Student: This site mixes greasy side chains with arginines, a lysine and several amides, so a binder has to cover nonpolar surface without stranding polar groups. The target is a Thoeris anti-defense 2-like domain-containing protein from Ligilactobacillus murinus.

Its sequence: MNIQQATRGASLNIQLGMRRKFWRKDKLVLKPTNTQNCTEMYREGKILSSRWNPNAEDLTANDWEVCAINAEENV

The starting minibinder, 93 residues long: NISEKEFLRLIREAAKKKGLEVAEELYNVLAEHVDSMSDKVREEAAEELIDMAEGEKDKEKKAAYVLAIAYLFDGAKSALKAAEKIAEELKNQ

The predicted pose of the binder on its target:
């Protein structure tokens, strides 16, 4: 998916987020929000930071996925 | 093994069911077939479910679409974990 599609998917429910495919091994998940936290970053289901700031590769990537924020053990 | 077109057709047919049937039907299609589908096909299915969920007014149907999206990318374990949280949300309405 591109970032637009992934953001739409992640916005469907509080339990959903989005990630780059190669972030799976690092268990990094983003939560886009309309709050002052903007896009939150989670690792292993725990918040790491708010206001994630994309680079150009992230904005133009086609390997975005929708996923569960609490997907710590995806087997 | 079923074709990509047949997989997508089964997803659409499950999505037309009523209420709680949608969740069960989508789970059954995914549990039986998703492991034989390519990443591209899983992505196509997810794009359709996202579109359906955005237009869906029935909270139970929308929740079923959300769980199916989680299943497509994260597998059954993550979808079931998310399902527990979503079921609690619906129960408290």
């Amino acid at each position: 998916m591109n970032i637009q599609q992934a953001t739409r998917g992640a916005s469907l429910n509080i339990q959903l987020g989005m990630r780059r495919k190669f972030w799976r091994k690092d268990k990094l998940v983003l939560k886009p929000t309309n709050t002052q936290n903007c896009t939150e970053m989670y690792r292993e289901g725990k918040i790491l930071s708010s206001r994630w700031n994309p680079n150009a590769e992230d904005l133009t990537a086609n390997d975005w996925e929708v996923c569960a924020i609490n997907a710590e053990e995806n087997v | 093994n079923i074709s990509e077109k047949e997989f997508l057709r089964l997803i659409r047919e499950a999505a037309k069911k009523k209420g709680l049937e949608v969740a069960e039907e989508l789970y059954n299609v995914l549990a039986e077939h998703v492991d034989s589908m390519s990443d591209k096909v899983r992505e196509e299915a997810a794009e359709e479910l996202i579109d359906m969920a955005e237009g869906e007014k029935d909270k139970e149907k929308k929740a079923a679409y959300v769980l199916a999206i989680a299943y497509l990318f994260d597998g059954a374990k993550s979808a079931l974990k998310a399902a527990e949280k979503i079921a609690e949300e619906l129960k408290n309405q």

How do they meet?

Tutor: Every structure and binding effect here comes from computation rather than measurement. The binder uses helices 3, 4 and 5, with acidic residues facing the target's Arg8, Arg19 and Lys21, and nonpolar ones against its Met1, Leu12, Leu16 and Val66. Each candidate is built on and compared with the reference, the best design so far.

Student: Would Asp74Ala/Lys85Gln in the binder count as affinity-maturing?

Tutor: No, it erodes predicted affinity. Asp74, on helix 4, forms a salt bridge with target Arg19, rests against Cys67 and hydrogen-bonds to the Ala68 backbone. Alanine does none of this. On helix 5, Gln85 only grazes target Gln15, where lysine packed. Either loss could matter.

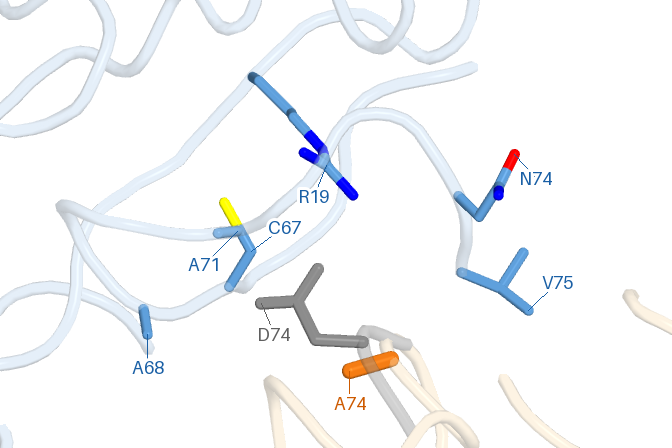
Asp74Ala near target Arg19, Cys67 and Ala68, with the old side chain gray, the new one orange and target residues blue. In every panel, a dashed line is a polar contact in that particular model; some don't hold up in repeat predictions, and the text doesn't count them.

Student: Does Asp39Asn/Phe73Tyr hurt binding?

Tutor: Yes, it is predicted to hurt. Neutralizing Asp39 on helix 3 removes its salt bridge with target Lys21, and binder Glu47 also loses its hydrogen bond to target Gln5. Tyr73, on helix 4, keeps phenylalanine's contacts with target Met1, Glu65 and Val66, so the lost polar interactions seem the likelier cause.

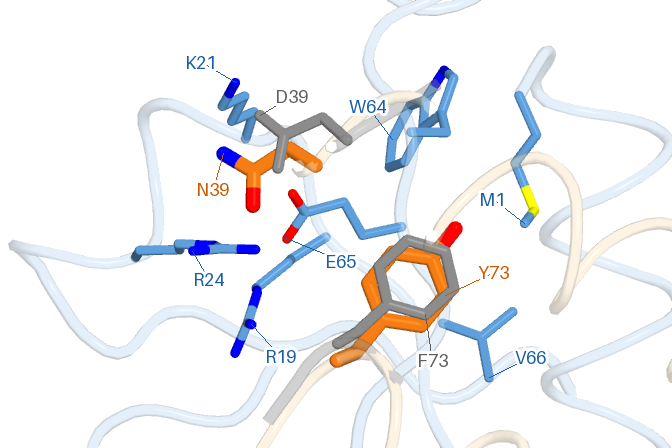
Asp39Asn/Phe73Tyr with target Met1, Lys21, Glu65 and Val66.

Student: Which way does affinity move with Ala70Gly/Ser78Asn?

Tutor: Sharply downward in the prediction, with no reliable placement of the binder. Ala70 only brushes target Leu16, and Ser78 target Ala68 and Asn74, so contacts explain little. Glycine may loosen helix 4, or asparagine may fit poorly on helix 5.

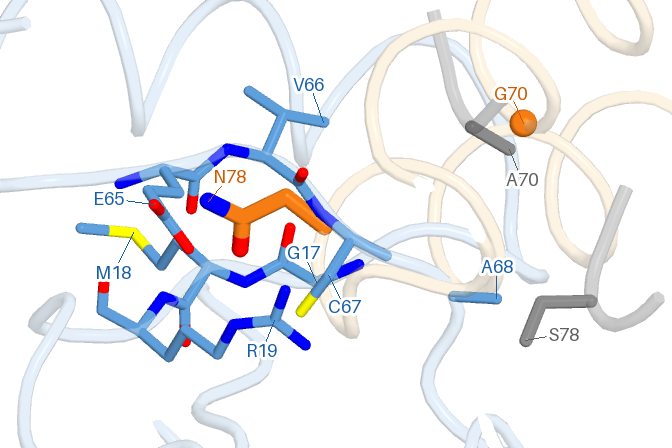
Ala70Gly/Ser78Asn laid onto the reference pose, near target Arg19, Cys67 and Ala68.

Student: Does binding rise after Asp51Asn/Ser78Pro?

Tutor: No, modelled binding falls, and the binder sits differently. Asp51 on helix 3 pairs with target Arg8, whereas the uncharged asparagine finds no lasting partner. Proline, which lacks a backbone NH, may also disturb helix 5.

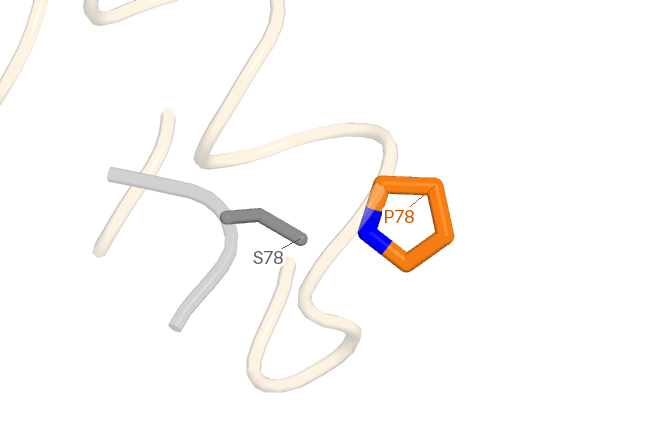
Ser78Pro, with the reference binder laid onto the candidate's pose.

Student: Would Glu54Asp/Val66Met mature affinity?

Tutor: No, it erodes computed affinity severely, leaving no trustworthy pose. Glu54 lies along target Arg8 and pairs with its charge, which a shorter acid may struggle to do. The binder's Val66, on helix 4, nestles against target Leu12, Asn13 and Leu16, where methionine may fit badly. The two effects can't be separated.

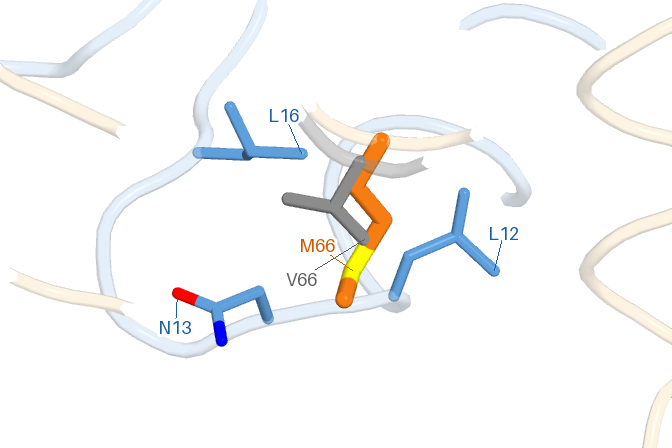
Val66Met with target Leu12, Asn13 and Leu16.

Student: Is Ala53Ser/Phe73Ala harmful to binding?

Tutor: Yes, predicted binding suffers, and the pose becomes uncertain. Ala53 on helix 3 touches target Leu12, while the Phe73 ring covers target Met1, Glu65 and Val66. Adding a hydroxyl at one spot and removing a ring at the other plausibly weakens both nonpolar contacts.

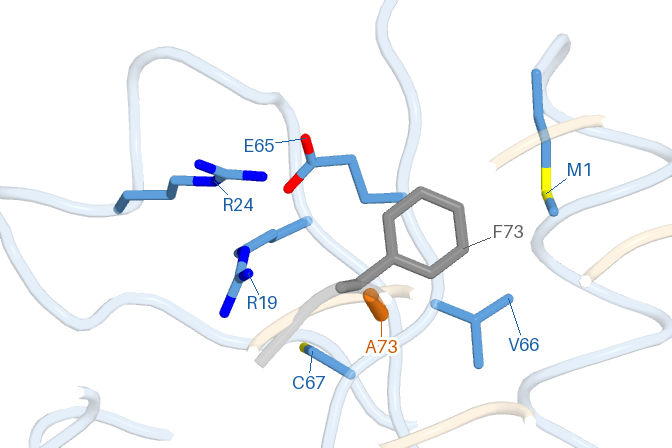
Phe73Ala laid onto the reference pose, with target Met1, Glu65 and Val66.

Student: Where does affinity go with Glu47Gln/Asp74Met?

Tutor: Downward, as modelled. The binder shifts, and neither new residue holds a contact. Glu47 had hydrogen-bonded to target Gln5, and Asp74 had paired with target Arg19. Glutamine can still hydrogen-bond in principle, but methionine offers an arginine no countercharge.

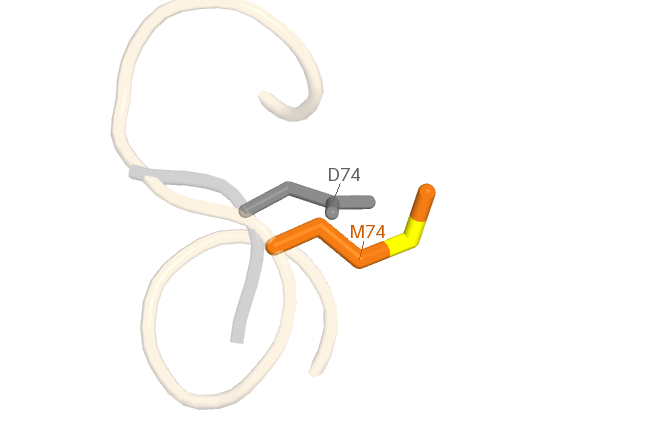
Asp74Met, with the reference binder laid onto the candidate's pose.

Student: Tell me whether binding rises after Glu43Asp/Phe73Tyr.

Tutor: Yes, predicted binding rises, and this becomes the reference. Asp43 on helix 3 touches target Met1 and hydrogen-bonds to its backbone, just as glutamate did. Tyr73 keeps the ring's partners too, so the contacts don't explain the gain. Tyrosine also appeared in a losing pair, and neither mutation can take the credit alone.

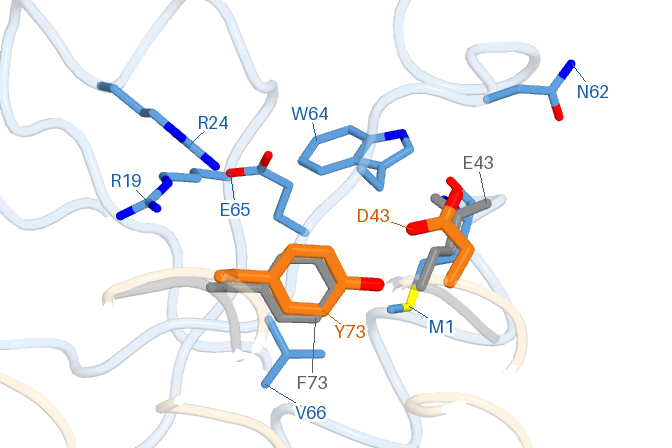
Glu43Asp/Phe73Tyr with target Met1, Glu65 and Val66.

Student: Is Ile50Thr/Lys81Gln an affinity-maturing change?

Tutor: No, expected affinity drops steeply, and no dependable pose emerges. Ile50, on helix 3, fits against target Met1, Arg8 and Gly9, whereas Lys81 merely skims target Asn70 and Glu72. That makes the smaller, more polar threonine the likelier problem, though it isn't tested alone.

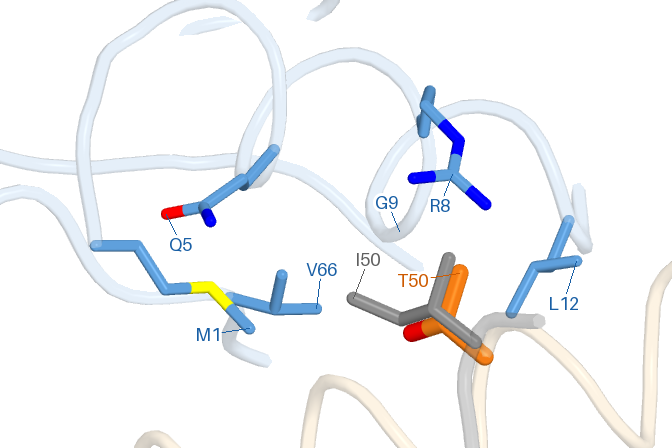
Ile50Thr with target Met1, Arg8 and Gly9.

Student: Does Glu54Lys/Tyr73His hurt binding?

Tutor: Yes, badly, according to the prediction. The binder takes another pose in which neither residue stays engaged. Lysine puts a positive charge where Glu54 paired with target Arg8, probably repelling it, and histidine offers target Met1 a smaller, more polar ring.

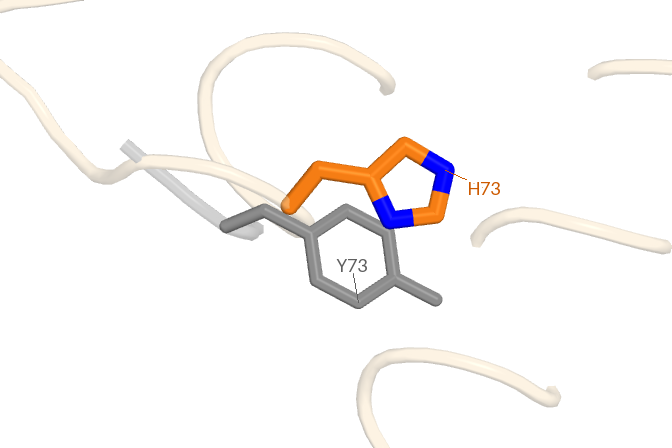
Tyr73His, with the reference binder laid onto the candidate's pose.

Student: In which direction does Val66Gln/Ser78Val move affinity?

Tutor: Upward in the prediction, so both mutations join the reference. Gln66 still lies against target Leu12 and Leu16, and adds hydrogen bonds to Asn13 and the Leu12 backbone. Methionine has no amide to do that, which may be why the two long side chains fare differently. Val78 settles onto target Ala71, which serine hardly reached. Elsewhere, the backbones of binder Tyr73 and Ile86 gain hydrogen bonds to target Arg19 and Asn13 respectively, and binder Glu89 meets that same Asn13. The benefit may be shared.

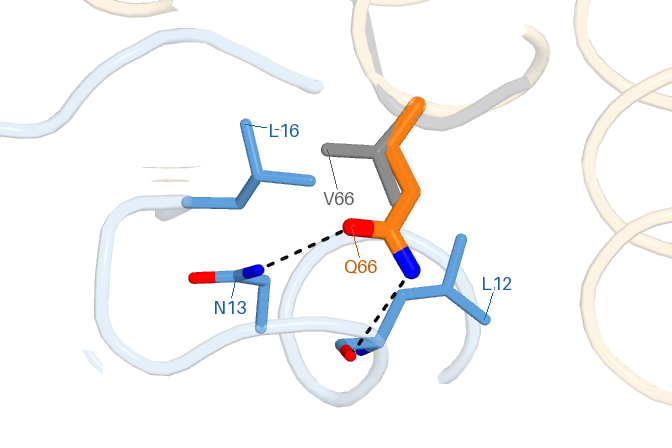
Val66Gln with target Leu12, Asn13 and Leu16.

Student: Does binding go up after Glu32Lys/Ala70Val?

Tutor: Yes, computed binding rises, and this is the new reference. Position 32, on helix 2, has no lasting target contact either way. Val70 just reaches target Leu16 and Ala68, perhaps filling a little space. Yet binder Tyr73 loses its contacts with target Arg19 and Val66, and binder Asp74 leaves target Cys67, so the contacts give no clear reason.

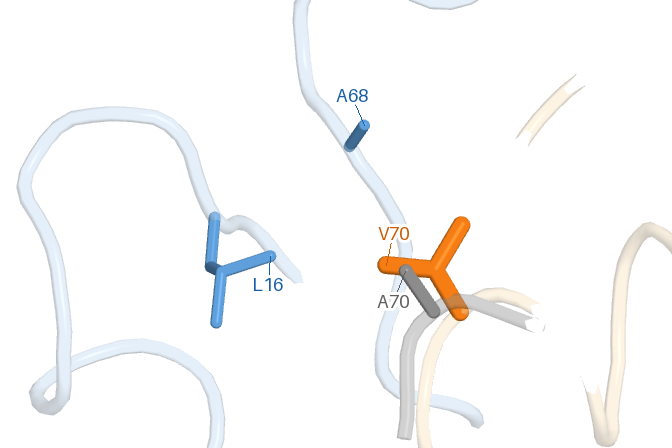
Ala70Val with target Leu16 and Ala68.

Student: Would Asp43Met/Leu90Val count as maturing affinity?

Tutor: No, it lowers modelled affinity. Met43 touches target Met1 but gives up aspartate's hydrogen bond to that backbone, a plausible cost. On helix 5, Leu90 brushes target Leu12 and Asn13, while the shorter valine reaches only Asn13.

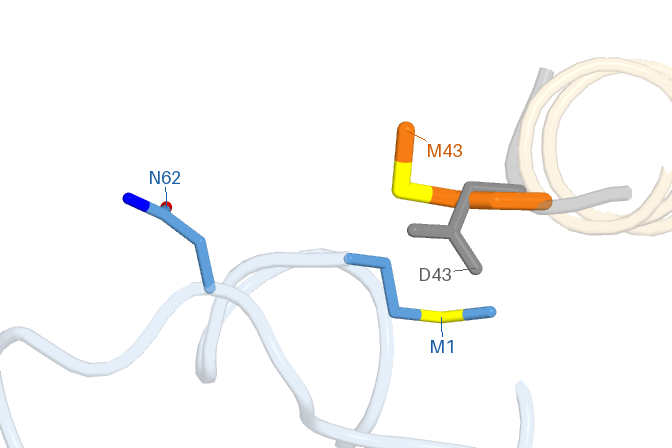
Asp43Met with target Met1 and Asn62.

Student: Does binding suffer with Asp74Glu/Glu89Gln?

Tutor: Yes, it is expected to weaken. Glu74 keeps the salt bridge to target Arg19 and reaches Cys67 and the Ala68 backbone. On helix 5, Gln89 trades packing against target Asn13 and Ile14 for a hydrogen bond to Asn13, and binder Gln66 regains its bond to the target's Leu12 backbone. However, binder Val78 leaves target Ala71, and the binder's Ile86 backbone loses its bond to Asn13. Those losses may outweigh the additions.

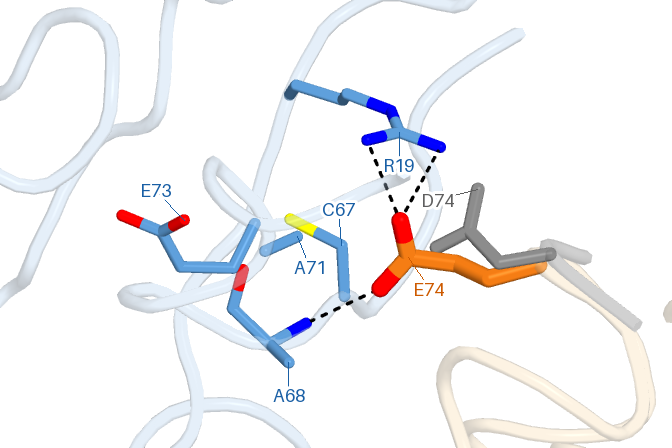
Asp74Glu with target Arg19, Cys67 and Ala68.

Student: Which way does Glu47Asp/Glu89Gln take affinity?

Tutor: Downward, as computed. Asp47 keeps the hydrogen bond to target Gln5 but no longer packs against it. Gln89 and Gln66 make the same new bonds as in the previous candidate, and the Ile86 backbone again lets go of target Asn13. The repetition casts suspicion on Glu89Gln without isolating it.

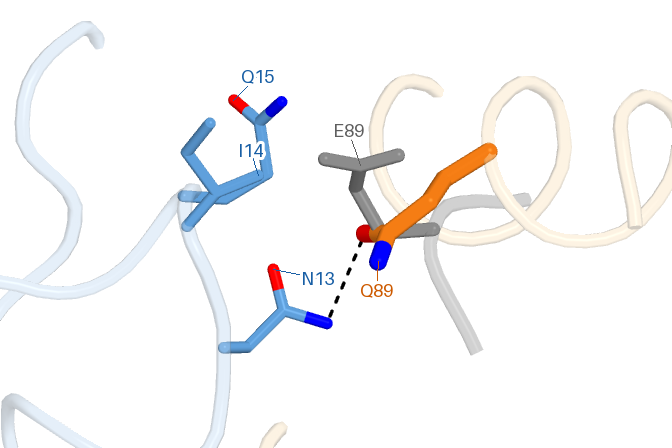
Glu89Gln with target Asn13, Ile14 and Gln15.

Student: Does binding rise after Ala31Gly/Glu47Asp?

Tutor: No, predicted binding stays about flat, and the reference stands. Position 31 on helix 2 holds no target contact before or after. Asp47 touches target Gln5, this time without the hydrogen bond. The shorter acid seems tolerable, which again points toward Glu89Gln in the previous candidate.

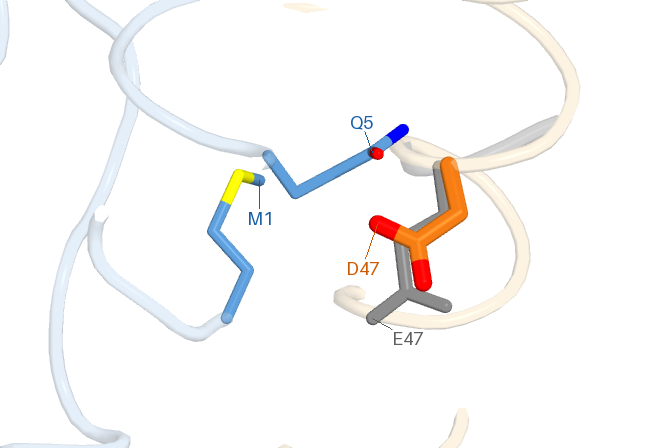
Glu47Asp with target Met1 and Gln5.

Student: Would Ile50His/Tyr73Arg be affinity-maturing?

Tutor: No, it greatly erodes predicted affinity, and the binder can't be placed with confidence. Ile50 and Tyr73 both lie against target Met1, and the Tyr73 backbone hydrogen-bonds to target Arg24. Polar replacements probably spoil that cover, and arginine would bring positive charge near the target's own arginines.

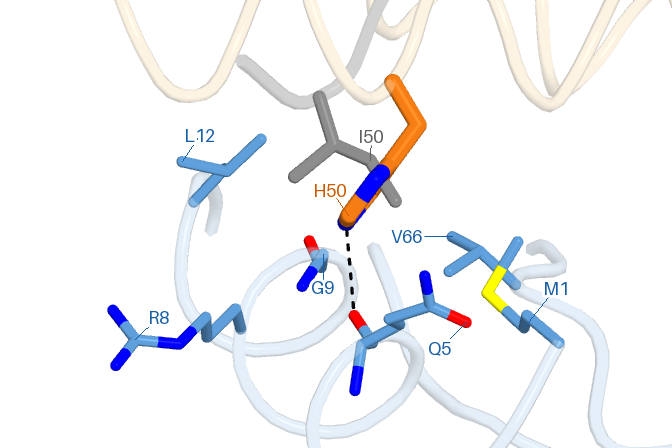
Ile50His with target Met1, Arg8 and Gly9.

Student: Does Asp43Glu/Leu90Phe hurt binding?

Tutor: Yes, modelled binding is far worse. Glu43 retains the hydrogen bond to the target's Met1 backbone, and Phe90 only grazes target Asn13. Binder Ile86 gains contact with target Gln15, and binder Glu89 bonds to Asn13 and Gln15, but the Ile86 backbone bond to Asn13 disappears. The bulky ring may nudge helix 5, though the contacts hardly explain so large a drop.

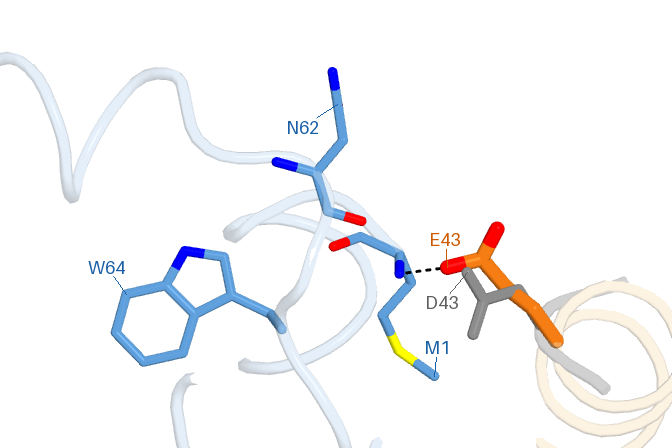
Asp43Glu with target Met1, Asn62 and Trp64.

Student: Which design is best overall?

Tutor: The one carrying Glu32Lys/Glu43Asp/Val66Gln/Ala70Val/Phe73Tyr/Ser78Val. It is predicted to bind far better than the start, with a confidently modelled interface.

Its sequence: NISEKEFLRLIREAAKKKGLEVAEELYNVLAKHVDSMSDKVRDEAAEELIDMAEGEKDKEKKAAYQLAIVYLYDGAKVALKAAEKIAEELKNQ

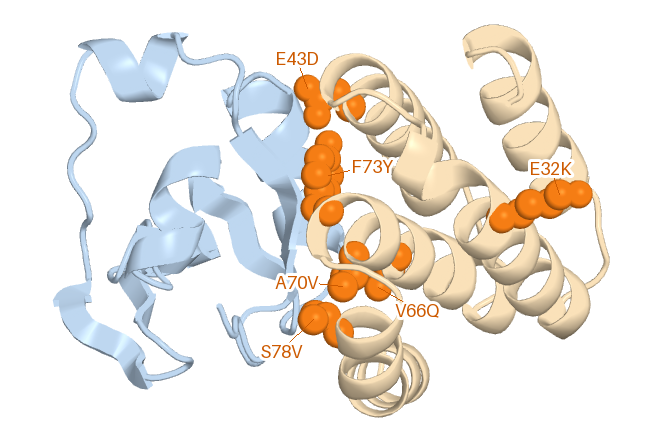
The whole final complex, with the target pale blue, the binder pale orange and side chains that differ from the start as orange spheres.

Student: So what does this target want from a binder?

Tutor: Mutations come in pairs here, so individual preferences are inferences. The predictions favor nonpolar cover flanked by acids. Binder Ile50 and a large aromatic ring at 73 cover target Met1, Ala53 meets target Leu12, and Ile69 meets target Val66. Acids at 51 and 54 pair with target Arg8, Asp39 with target Lys21, and Asp74 with target Arg19. Asp43 holds the target's Met1 backbone, and either acid at 47 seems to serve target Gln5.

They also favor glutamine at binder position 66, where it both packs and hydrogen-bonds, valines at 70 and 78, and a helix 5 that keeps Glu89 and the Ile86 backbone against target Asn13. They disfavor neutralizing or reversing the acids, polar residues at 50, small or basic ones at 73, and probably glycine at 70, proline at 78 or resizing Leu90. An added hydrogen bond is no guarantee of better predicted binding if existing contacts give way to it.